# Fitting a minibinder to a NusG-like domain

The surface this binder covers is a stretch of β-strands and loops, bordered by helices, on a NusG-like N-terminal domain-containing protein from Bacteroidales. The binder, 91 residues long, lays helices 1 and 3 across it. All structures and binding effects here are computed, not measured.

Target sequence: MGMSFSTVEEKKQVRWFVMRAYKNEKMAEDRLKDKEYGLEYFIPKHYAVKTYHGMKSTRLVPVIPSLVFVHASHSQITEFKKRYNFLQFAMWKKSTGMEYITVPDDQMDSFIQIASLYEKDTAYYKPDEIDVRKGTRVCIHGGKLDGVKGVFMRVKGKRNRRVVVMLEGIMGISAEVHPDLIEVIS

Starting binder: SLEELEELGLSLEQELEDLLEEEEKNKDDIDWYKKNYKKLKKTYKEGTKKYKEYKKKSGGDFQTKLAKQTMDALLSGYEKLLNKFAKKIAQ

This is the structural model for those sequences.
Amino acid sequence: MGMSFSTVEEKKQVRWFVMRAYKNEKMAEDRLKDKEYGLEYFIPKHYAVKTYHGMKSTRLVPVIPSLVFVHASHSQITEFKKRYNFLQFAMWKKSTGMEYITVPDDQMDSFIQIASLYEKDTAYYKPDEIDVRKGTRVCIHGGKLDGVKGVFMRVKGKRNRRVVVMLEGIMGISAEVHPDLIEVIS
Amino acid sequence: SLEELEELGLSLEQELEDLLEEEEKNKDDIDWYKKNYKKLKKTYKEGTKKYKEYKKKSGGDFQTKLAKQTMDALLSGYEKLLNKFAKKIAQ
């Protein structure tokens, strides 16, 4: 789930990069939305109650502050960073050296499809809260989650089994799915 | 603090990217490697010292863990590049 870049061709391949927009979350999203200089991105959000001067409102806020997924090439992001220097690549140390943290397109598509429903049943997880090895790999056919691939399993605090998509080392998401819609794929 | 870790990370990442881009233009220039080995080593030593200090002052929340993980990776990249440059100079 990570990569290191050694060629010009590899730096031009479009991927989902895990990035941080420290202290500039609102500005980061505004700049990423820019019609001329923007990049495709995703910020997982959920509903939260905010209080201001004793008044409460419900609004969407980032699940993990400063976390941004960017769908672009390394070259495109590097050019963006020359103009707007608030984004940092997330990386991890491997035996082969430093590697950029990336998410495969199909896994990210499944994650986004669940996250974009903004349903109260949707739940988010830290990397160590779920062991997806305990579940069964599935693909969903039909309904709001048509085409989602993940792991069908029981999770703590939920009565029914759920589909889980886990982005290794970053975060996970789950949603309820009717068993009639699942296909076991390994 | 998390702020200090992220500022250091931004600086080190930018310097590394700039150096790698310049290296592509100077692959056969041993004097370029000698000069930039010295610069790279200084940056690595100073960055490592600052990271150790900021790491001690930092919390354990997820954003801080990710910043530390990224810093560990970034400094490992500097170390590998230093070894590469040393081999180039020795040839």

Each mutant is built from the running best and compared with it. Mutations are always in the binder and come in groups, so any explanation of an outcome is an inference.

## Leu2 to Asp, Glu17 to Asn, Gln63 to Tyr

What comes of an aromatic ring in helix 3 and two changes in helix 1?

Prediction: The stability of the complex is essentially unchanged. Tyr63 leaves target Pro65 to lie against Arg20, Tyr22 and Ser66, hydrogen bonding to the Tyr22 backbone. Asp2 also meets target Tyr22, while Asn17 only brushes target Tyr100. The added contacts bring no evident benefit, and the starting design stays.

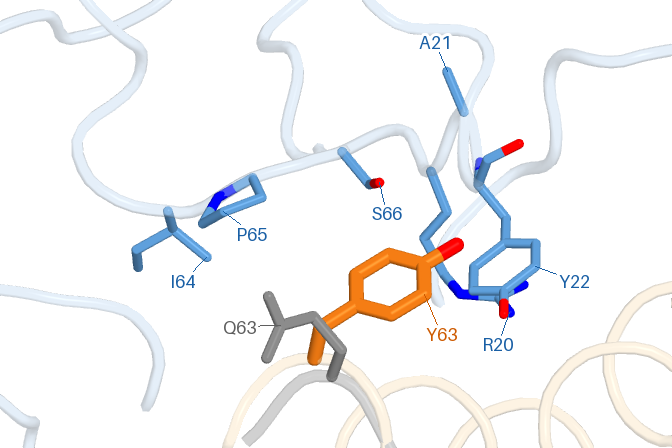
Gln63 to Tyr near target Arg20, Tyr22, Pro65 and Ser66, with the old side chain gray, the new one orange and target residues blue. Dashes in these pictures mark polar contacts in a single prediction; some don't hold up in repeat predictions, and the text doesn't count them.

## Glu13 to Gln, Gln63 to Glu, Gln69 to Arg

What happens when charges are rearranged on both helices?

Prediction: These mutations stabilize the complex. Gln13 gives up a salt bridge to target Lys81, but settles against Gln88, Phe89 and Met91 and hydrogen bonds to the Phe89 backbone, which suits an amide. Arg69 stays against target Trp92 and trades a backbone hydrogen bond at Met91 for one at Gly169. Glu63 still touches target Pro65, and binder Glu6 gains a hydrogen bond to target Gln88. All three mutations enter the running best.

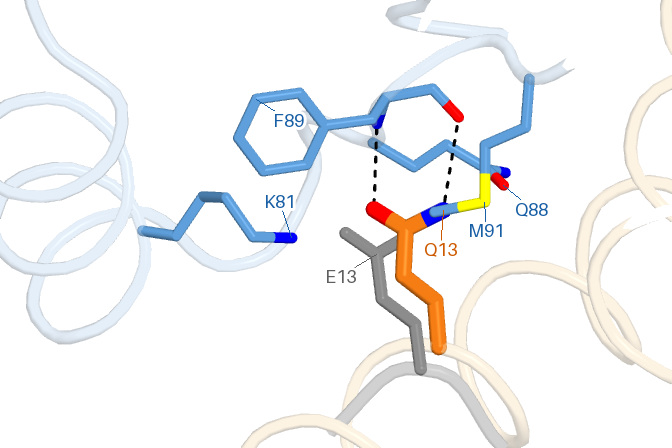
Glu13 to Gln beside target Lys81, Gln88, Phe89 and Met91.

## Glu3 to Ala, Ala67 to Gly, Ala73 to Val

How does the design respond to two smaller side chains and a larger one?

Prediction: The complex is strongly destabilized. Ala3 loses the contact with target Tyr22 and the salt bridge to Lys23. Val73 keeps alanine's target neighbours, Met91, Trp92, Lys93 and Met98, but binder Thr70 loses its hydrogen bond to the Met91 backbone. The branched valine may push helix 3 off this strand, and glycine may loosen the helix itself.

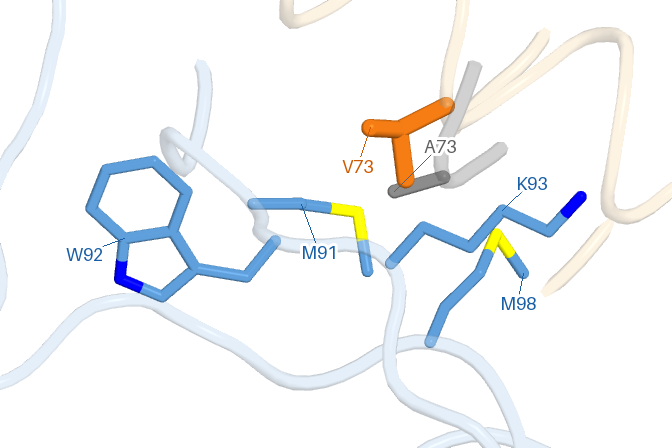
Ala73 to Val against target Met91, Trp92, Lys93 and Met98.

## Glu6 to Phe, Gln13 to Pro, Arg69 to Glu

What follows from a ring, a proline and a reversed charge?

Prediction: Together they greatly destabilize the complex. Phe6 lies against target Arg20 and Tyr22, but cannot make glutamate's salt bridge to Arg20. Pro13 loses the hydrogen bond to target Phe89 and probably strains helix 1. Glu69 still touches target Trp92 but no longer bonds to Gly169.

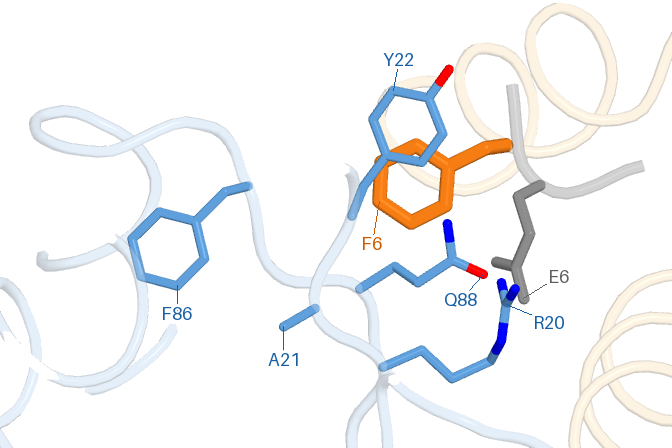
Glu6 to Phe among target Arg20, Ala21, Tyr22, Phe86 and Gln88.

## Ala73 to Pro, Leu74 to Met, Ser76 to Thr

What do three closely spaced mutations in helix 3 do?

Prediction: This mutant destabilizes the complex severely, and no reliable binding arrangement emerges. The original residues lie along target Met91 to Lys93. Proline, which cannot donate a helical backbone hydrogen bond, is the likeliest cause, though it is not tested alone.

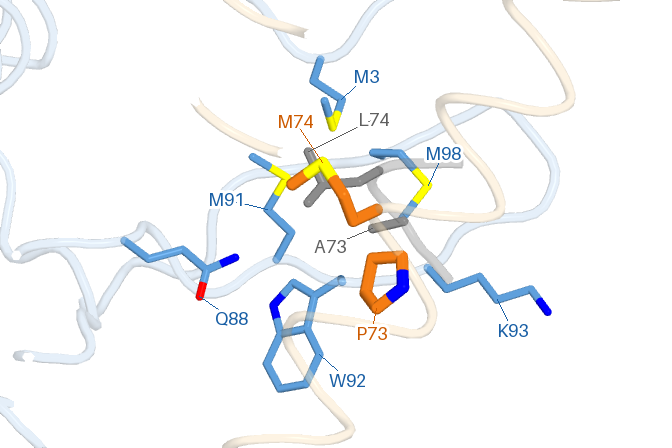
Ala73 to Pro and Leu74 to Met near target Gln88, Met91, Trp92, Lys93 and Met98.

## Glu21 to Gln, Glu63 to Asp, Gly77 to Glu

Does it matter where the binder carries its acids?

Prediction: This arrangement sharply destabilizes the complex. Asp63 gains a salt bridge to target Arg20 and a hydrogen bond to Ser66, but neutral Gln21 loses the salt bridge to target Lys82. Glu77 puts a charge against nonpolar target Met98, which binder Leu16 no longer contacts. These costs plausibly outweigh the new bonds.

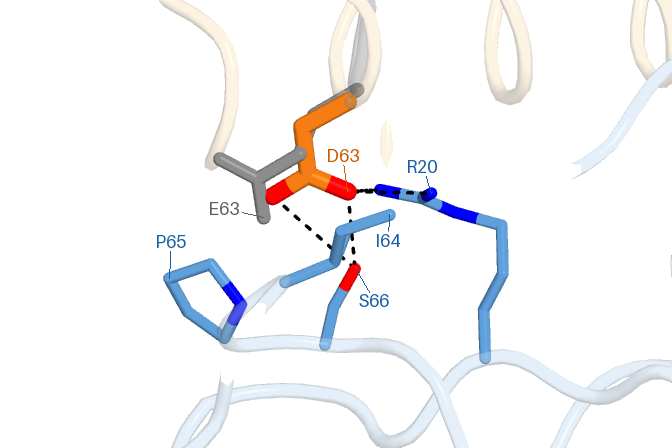
Glu63 to Asp beside target Arg20, Ile64, Pro65 and Ser66.

## Gln13 to Thr, Arg69 to Gln, Ala73 to Gln

How do neutral polar residues fare at these positions?

Prediction: The complex is heavily destabilized, and the binder cannot be placed with confidence. Threonine may be too short to reach the target's Phe89 backbone, and glutamine too large for the space beside Met91 and Trp92. Gln69 restores a starting residue, so it seems unlikely to explain so large an effect alone.

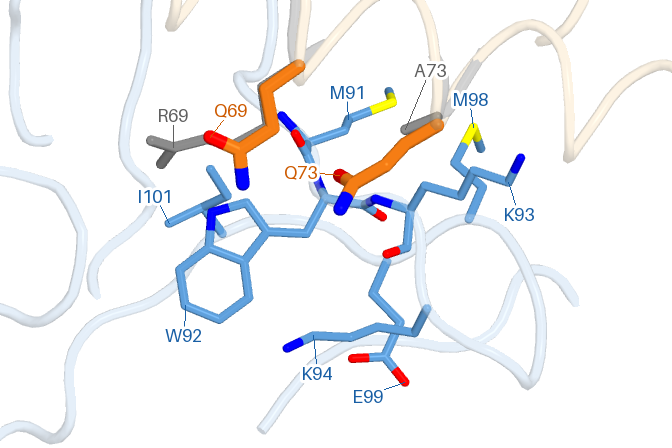
Ala73 to Gln and Arg69 to Gln, overlaid on the earlier design's pose near target Met91, Trp92, Lys93 and Met98.

## Leu2 to Lys, Gln13 to Ile, Gly77 to Met

What about a lysine near the tip and two new nonpolar side chains?

Prediction: The result is a large destabilization of the complex. Lys2 keeps contact with target Tyr22, and Met77 reaches target Met98. Ile13 has glutamine's neighbours, but its side chain cannot hydrogen bond to the target's Phe89 backbone. Binder Glu21 also loses target Lys82, suggesting that helix 1 sits less well.

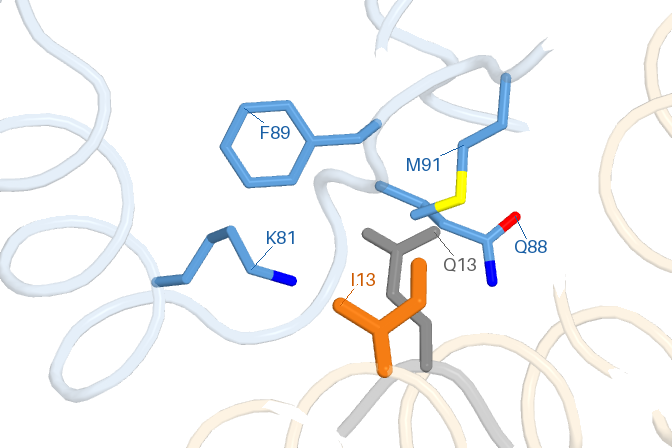
Gln13 to Ile beside target Lys81, Gln88, Phe89 and Met91.

## Leu16 to Phe, Ser76 to Val, Lys80 to Met

What happens with a ring on helix 1 and two nonpolar residues late in helix 3?

Prediction: The mutant stabilizes the complex. Phe16 keeps target Met98 and adds Phe5. Met80 gives up lysine's hydrogen bond to the target's Thr96 backbone to touch Phe5 and Gly97, while Val76 adds Gly97 to its Lys93 contact. Together they appear to build a hydrophobic patch around target Phe5 and Gly97. Binder Glu17 also gains hydrogen bonds to target His74 and Tyr100. This becomes the running best, with all three mutations kept.

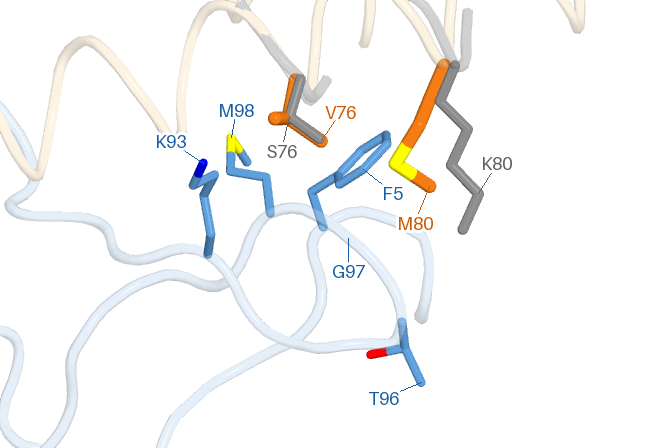
Lys80 to Met and Ser76 to Val near target Phe5, Lys93, Thr96, Gly97 and Met98.

## Glu17 to Asp, Glu21 to Ser, Leu66 to Lys

What is the effect of shortening two glutamates and adding a lysine?

Prediction: These mutations profoundly destabilize the complex, leaving no dependable model of binding. Asp17 may fall short of target His74 and Tyr100, and Ser21 cannot form a salt bridge with target Lys82. Lys66 would also bring positive charge near target Arg20.

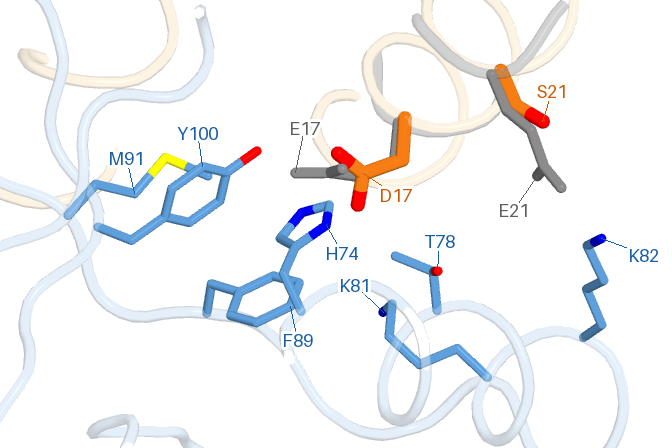
Glu17 to Asp and Glu21 to Ser, overlaid on the earlier design's pose near target His74, Lys81, Lys82 and Tyr100.

## Gln13 to Glu, Arg69 to Asn, Asp72 to Asn

How does glutamate's return fare alongside two asparagines?

Prediction: The complex is destabilized. Glu13 recovers the salt bridge to target Lys81 but loses the hydrogen bond to Phe89. The short Asn69 only grazes target Trp92 and loses the Gly169 bond, while Asn72 stays against target Lys93. The lost bonds to the target's backbone may be the main cost.

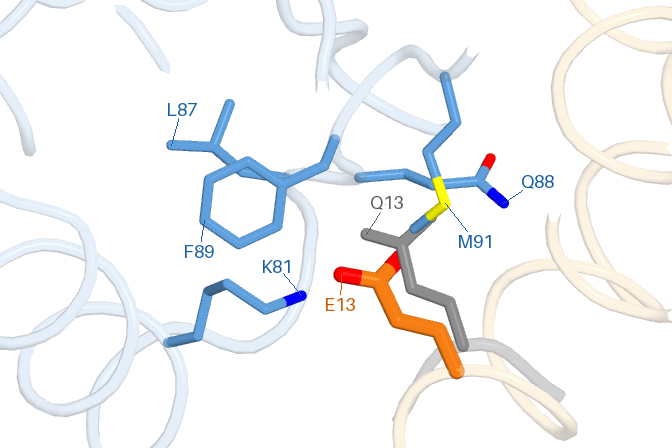
Gln13 to Glu beside target Lys81, Gln88, Phe89 and Met91.

## Glu17 to Gln, Ala67 to Ser, Asp72 to Asn

Do three changes that nearly preserve size make a difference?

Prediction: They destabilize the complex drastically, and the binder's position becomes uncertain. Glu17 had accepted hydrogen bonds from target His74 and Tyr100, and Asp72 lay against target Lys93, so both charges may be useful. Asn72 also appears in the previous, milder mutant, which casts suspicion on Gln17 or Ser67.

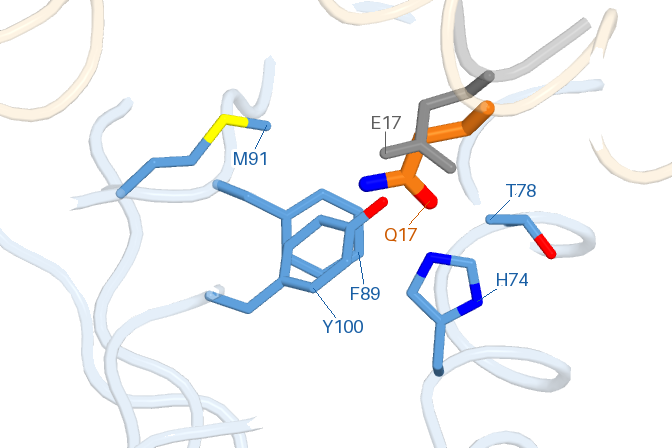
Glu17 to Gln, overlaid on the earlier design's pose near target His74, Thr78, Phe89 and Tyr100.

## Glu24 to Gln, Phe62 to Leu, Glu63 to Gly

What follows from trimming two neighbours in helix 3 and neutralizing an outlying acid?

Prediction: This combination destabilizes the complex. Phe62 spans target Ile64, Pro127 and Ile170, whereas Leu62 reaches only Ile64, suggesting that this hollow suits a large ring. Gly63 exchanges target Pro65 for a backbone hydrogen bond with Arg20. Position 24 had little contact to lose, but binder Glu3 parts from target Tyr22 and Lys23.

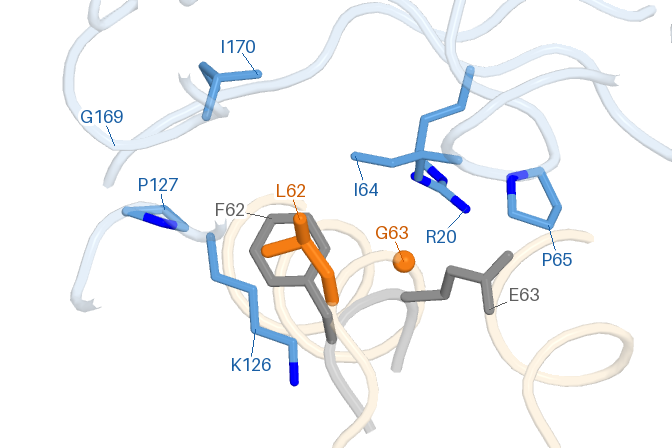
Phe62 to Leu and Glu63 to Gly near target Arg20, Ile64, Pro65, Pro127 and Ile170.

## Phe16 to His, Glu17 to His, Phe62 to Leu

And if Leu62 comes with a pair of histidines?

Prediction: Here the complex is greatly destabilized. Leu62 again reaches only target Ile64. The more polar His16 loses target Phe5, as do binder Leu20 and Met80. His17 touches target Thr78 in place of bonding to His74 and Tyr100. Since the other Leu62 mutant suffers less, the histidines probably add to the damage.

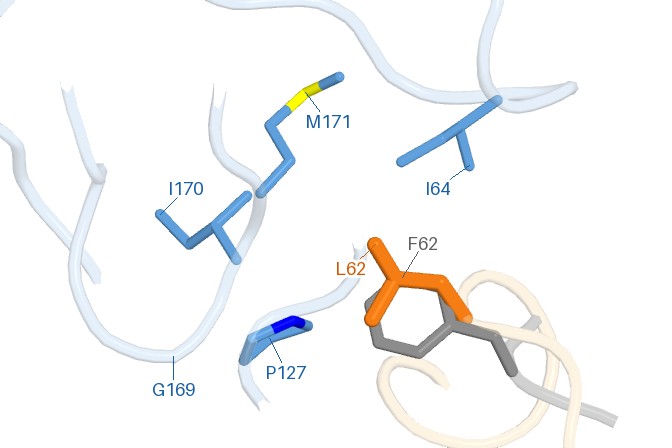
Phe62 to Leu among target Ile64, Pro127, Gly169, Ile170 and Met171.

## Leu10 to Met, Phe16 to Ile, Leu66 to Met

Are nonpolar side chains interchangeable here?

Prediction: These swaps destabilize the complex. Met10 spreads onto target Tyr22, Asn85 and Phe86 but loses a backbone hydrogen bond with Gln88, as does binder Glu6. Met66 reaches target Ile170. Ile16 keeps target Met98 but loses Phe5, suggesting that shape matters as well as hydrophobicity.

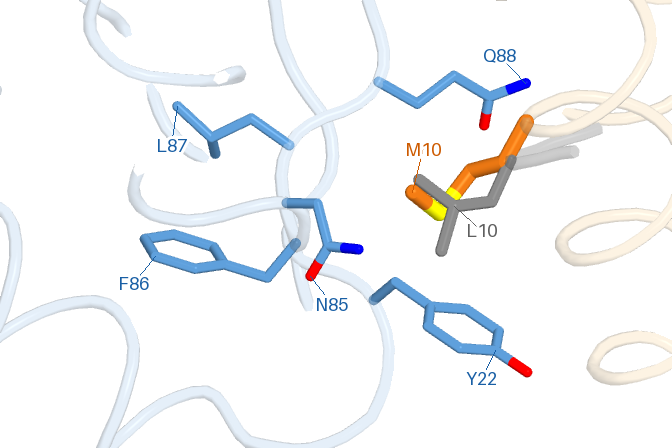
Leu10 to Met beside target Tyr22, Asn85, Phe86 and Gln88.

## Leu20 to His, Thr70 to Ser, Ala73 to Val

What happens when helix 3 loses bulk at one position and gains it a turn later, with a histidine in helix 1?

Prediction: A large destabilization of the complex follows, and the binder shifts. Ser70 loses threonine's contact and hydrogen bond with target Met91, and Val73 only skims that strand. His20 leaves target Phe5 for Gly2 and Met3. Both Val73 mutants lose the same Met91 bond, consistent with crowding at position 73.

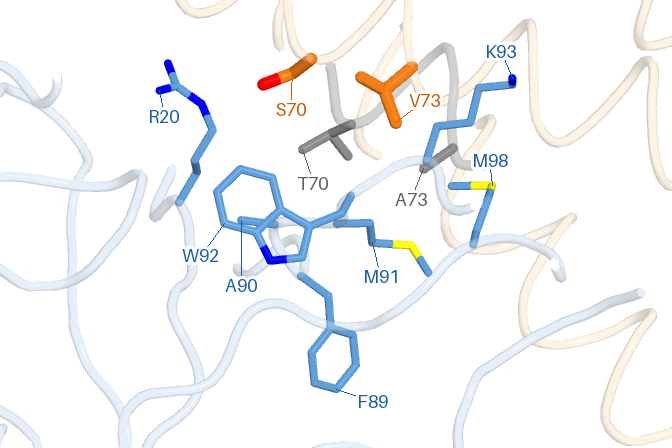
Ala73 to Val and Thr70 to Ser near target Arg20, Met91, Trp92, Lys93 and Met98.

## Glu6 to Asp, Gln13 to Glu, Leu74 to Arg

How does the complex respond to a shorter acid and two new charges?

Prediction: Its stability is about the same. Asp6 keeps the salt bridge to target Arg20. Glu13 pairs with target Lys81 and this time retains the Phe89 backbone hydrogen bond, so glutamate can evidently serve here. Arg74 trades contact with target Met91 for a hydrogen bond to Gln88. The running best stays.

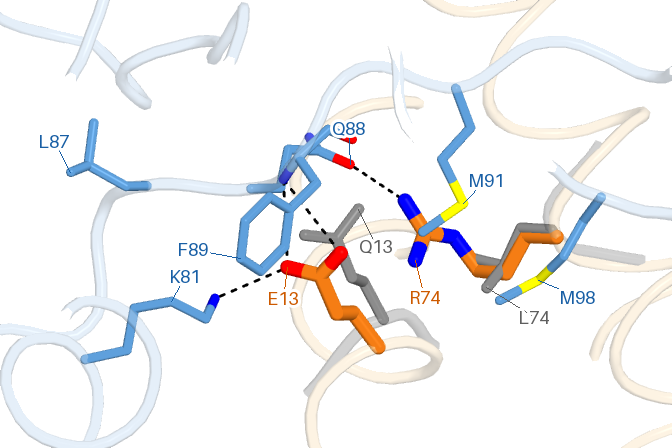
Gln13 to Glu and Leu74 to Arg near target Lys81, Gln88, Phe89, Met91 and Met98.

## What this target wants from a binder

The best design carries Glu13 to Gln, Leu16 to Phe, Gln63 to Glu, Gln69 to Arg, Ser76 to Val and Lys80 to Met. Its modelled interface is confident, and these mutations are predicted to stabilize the complex greatly relative to the start.

Final binder: SLEELEELGLSLQQEFEDLLEEEEKNKDDIDWYKKNYKKLKKTYKEGTKKYKEYKKKSGGDFETKLAKRTMDALLVGYEMLLNKFAKKIAQ

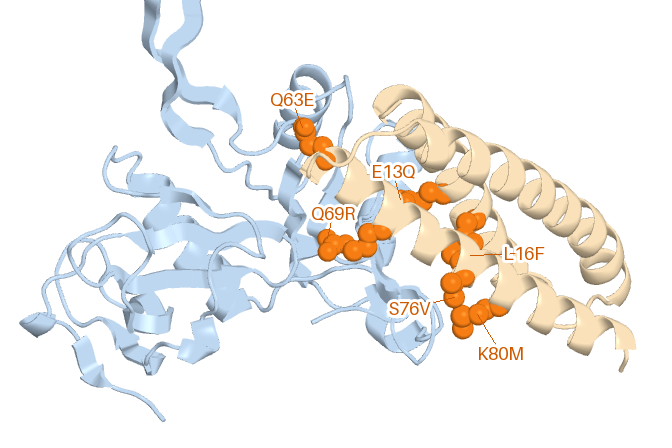
The whole final complex, with the target pale blue, the binder pale orange and side chains that differ from the start as orange spheres.

Along helix 1, the predictions favor acids at binder positions 3, 6 and 21, facing target Lys23, Arg20 and Lys82. They favor Gln or Glu at 13, hydrogen bonded to the target's Phe89 backbone, and Glu17 once it reaches target His74 and Tyr100. Binder Phe16, Leu20 and Met80 supply nonpolar cover for target Phe5, with Val76 alongside at target Gly97.

Along helix 3, they favor a large ring at 62 for target Ile64, Pro127 and Ile170, the long Arg69 across target Trp92, and Thr70 bonded to the target's Met91 backbone. Position 73 appears to need something as small as alanine.

With the caution that no mutation is tested alone, the predictions argue against prolines in these helices, bulk at 73, polar residues around target Phe5, and extra contacts gained at the expense of salt bridges or bonds to the target's backbone.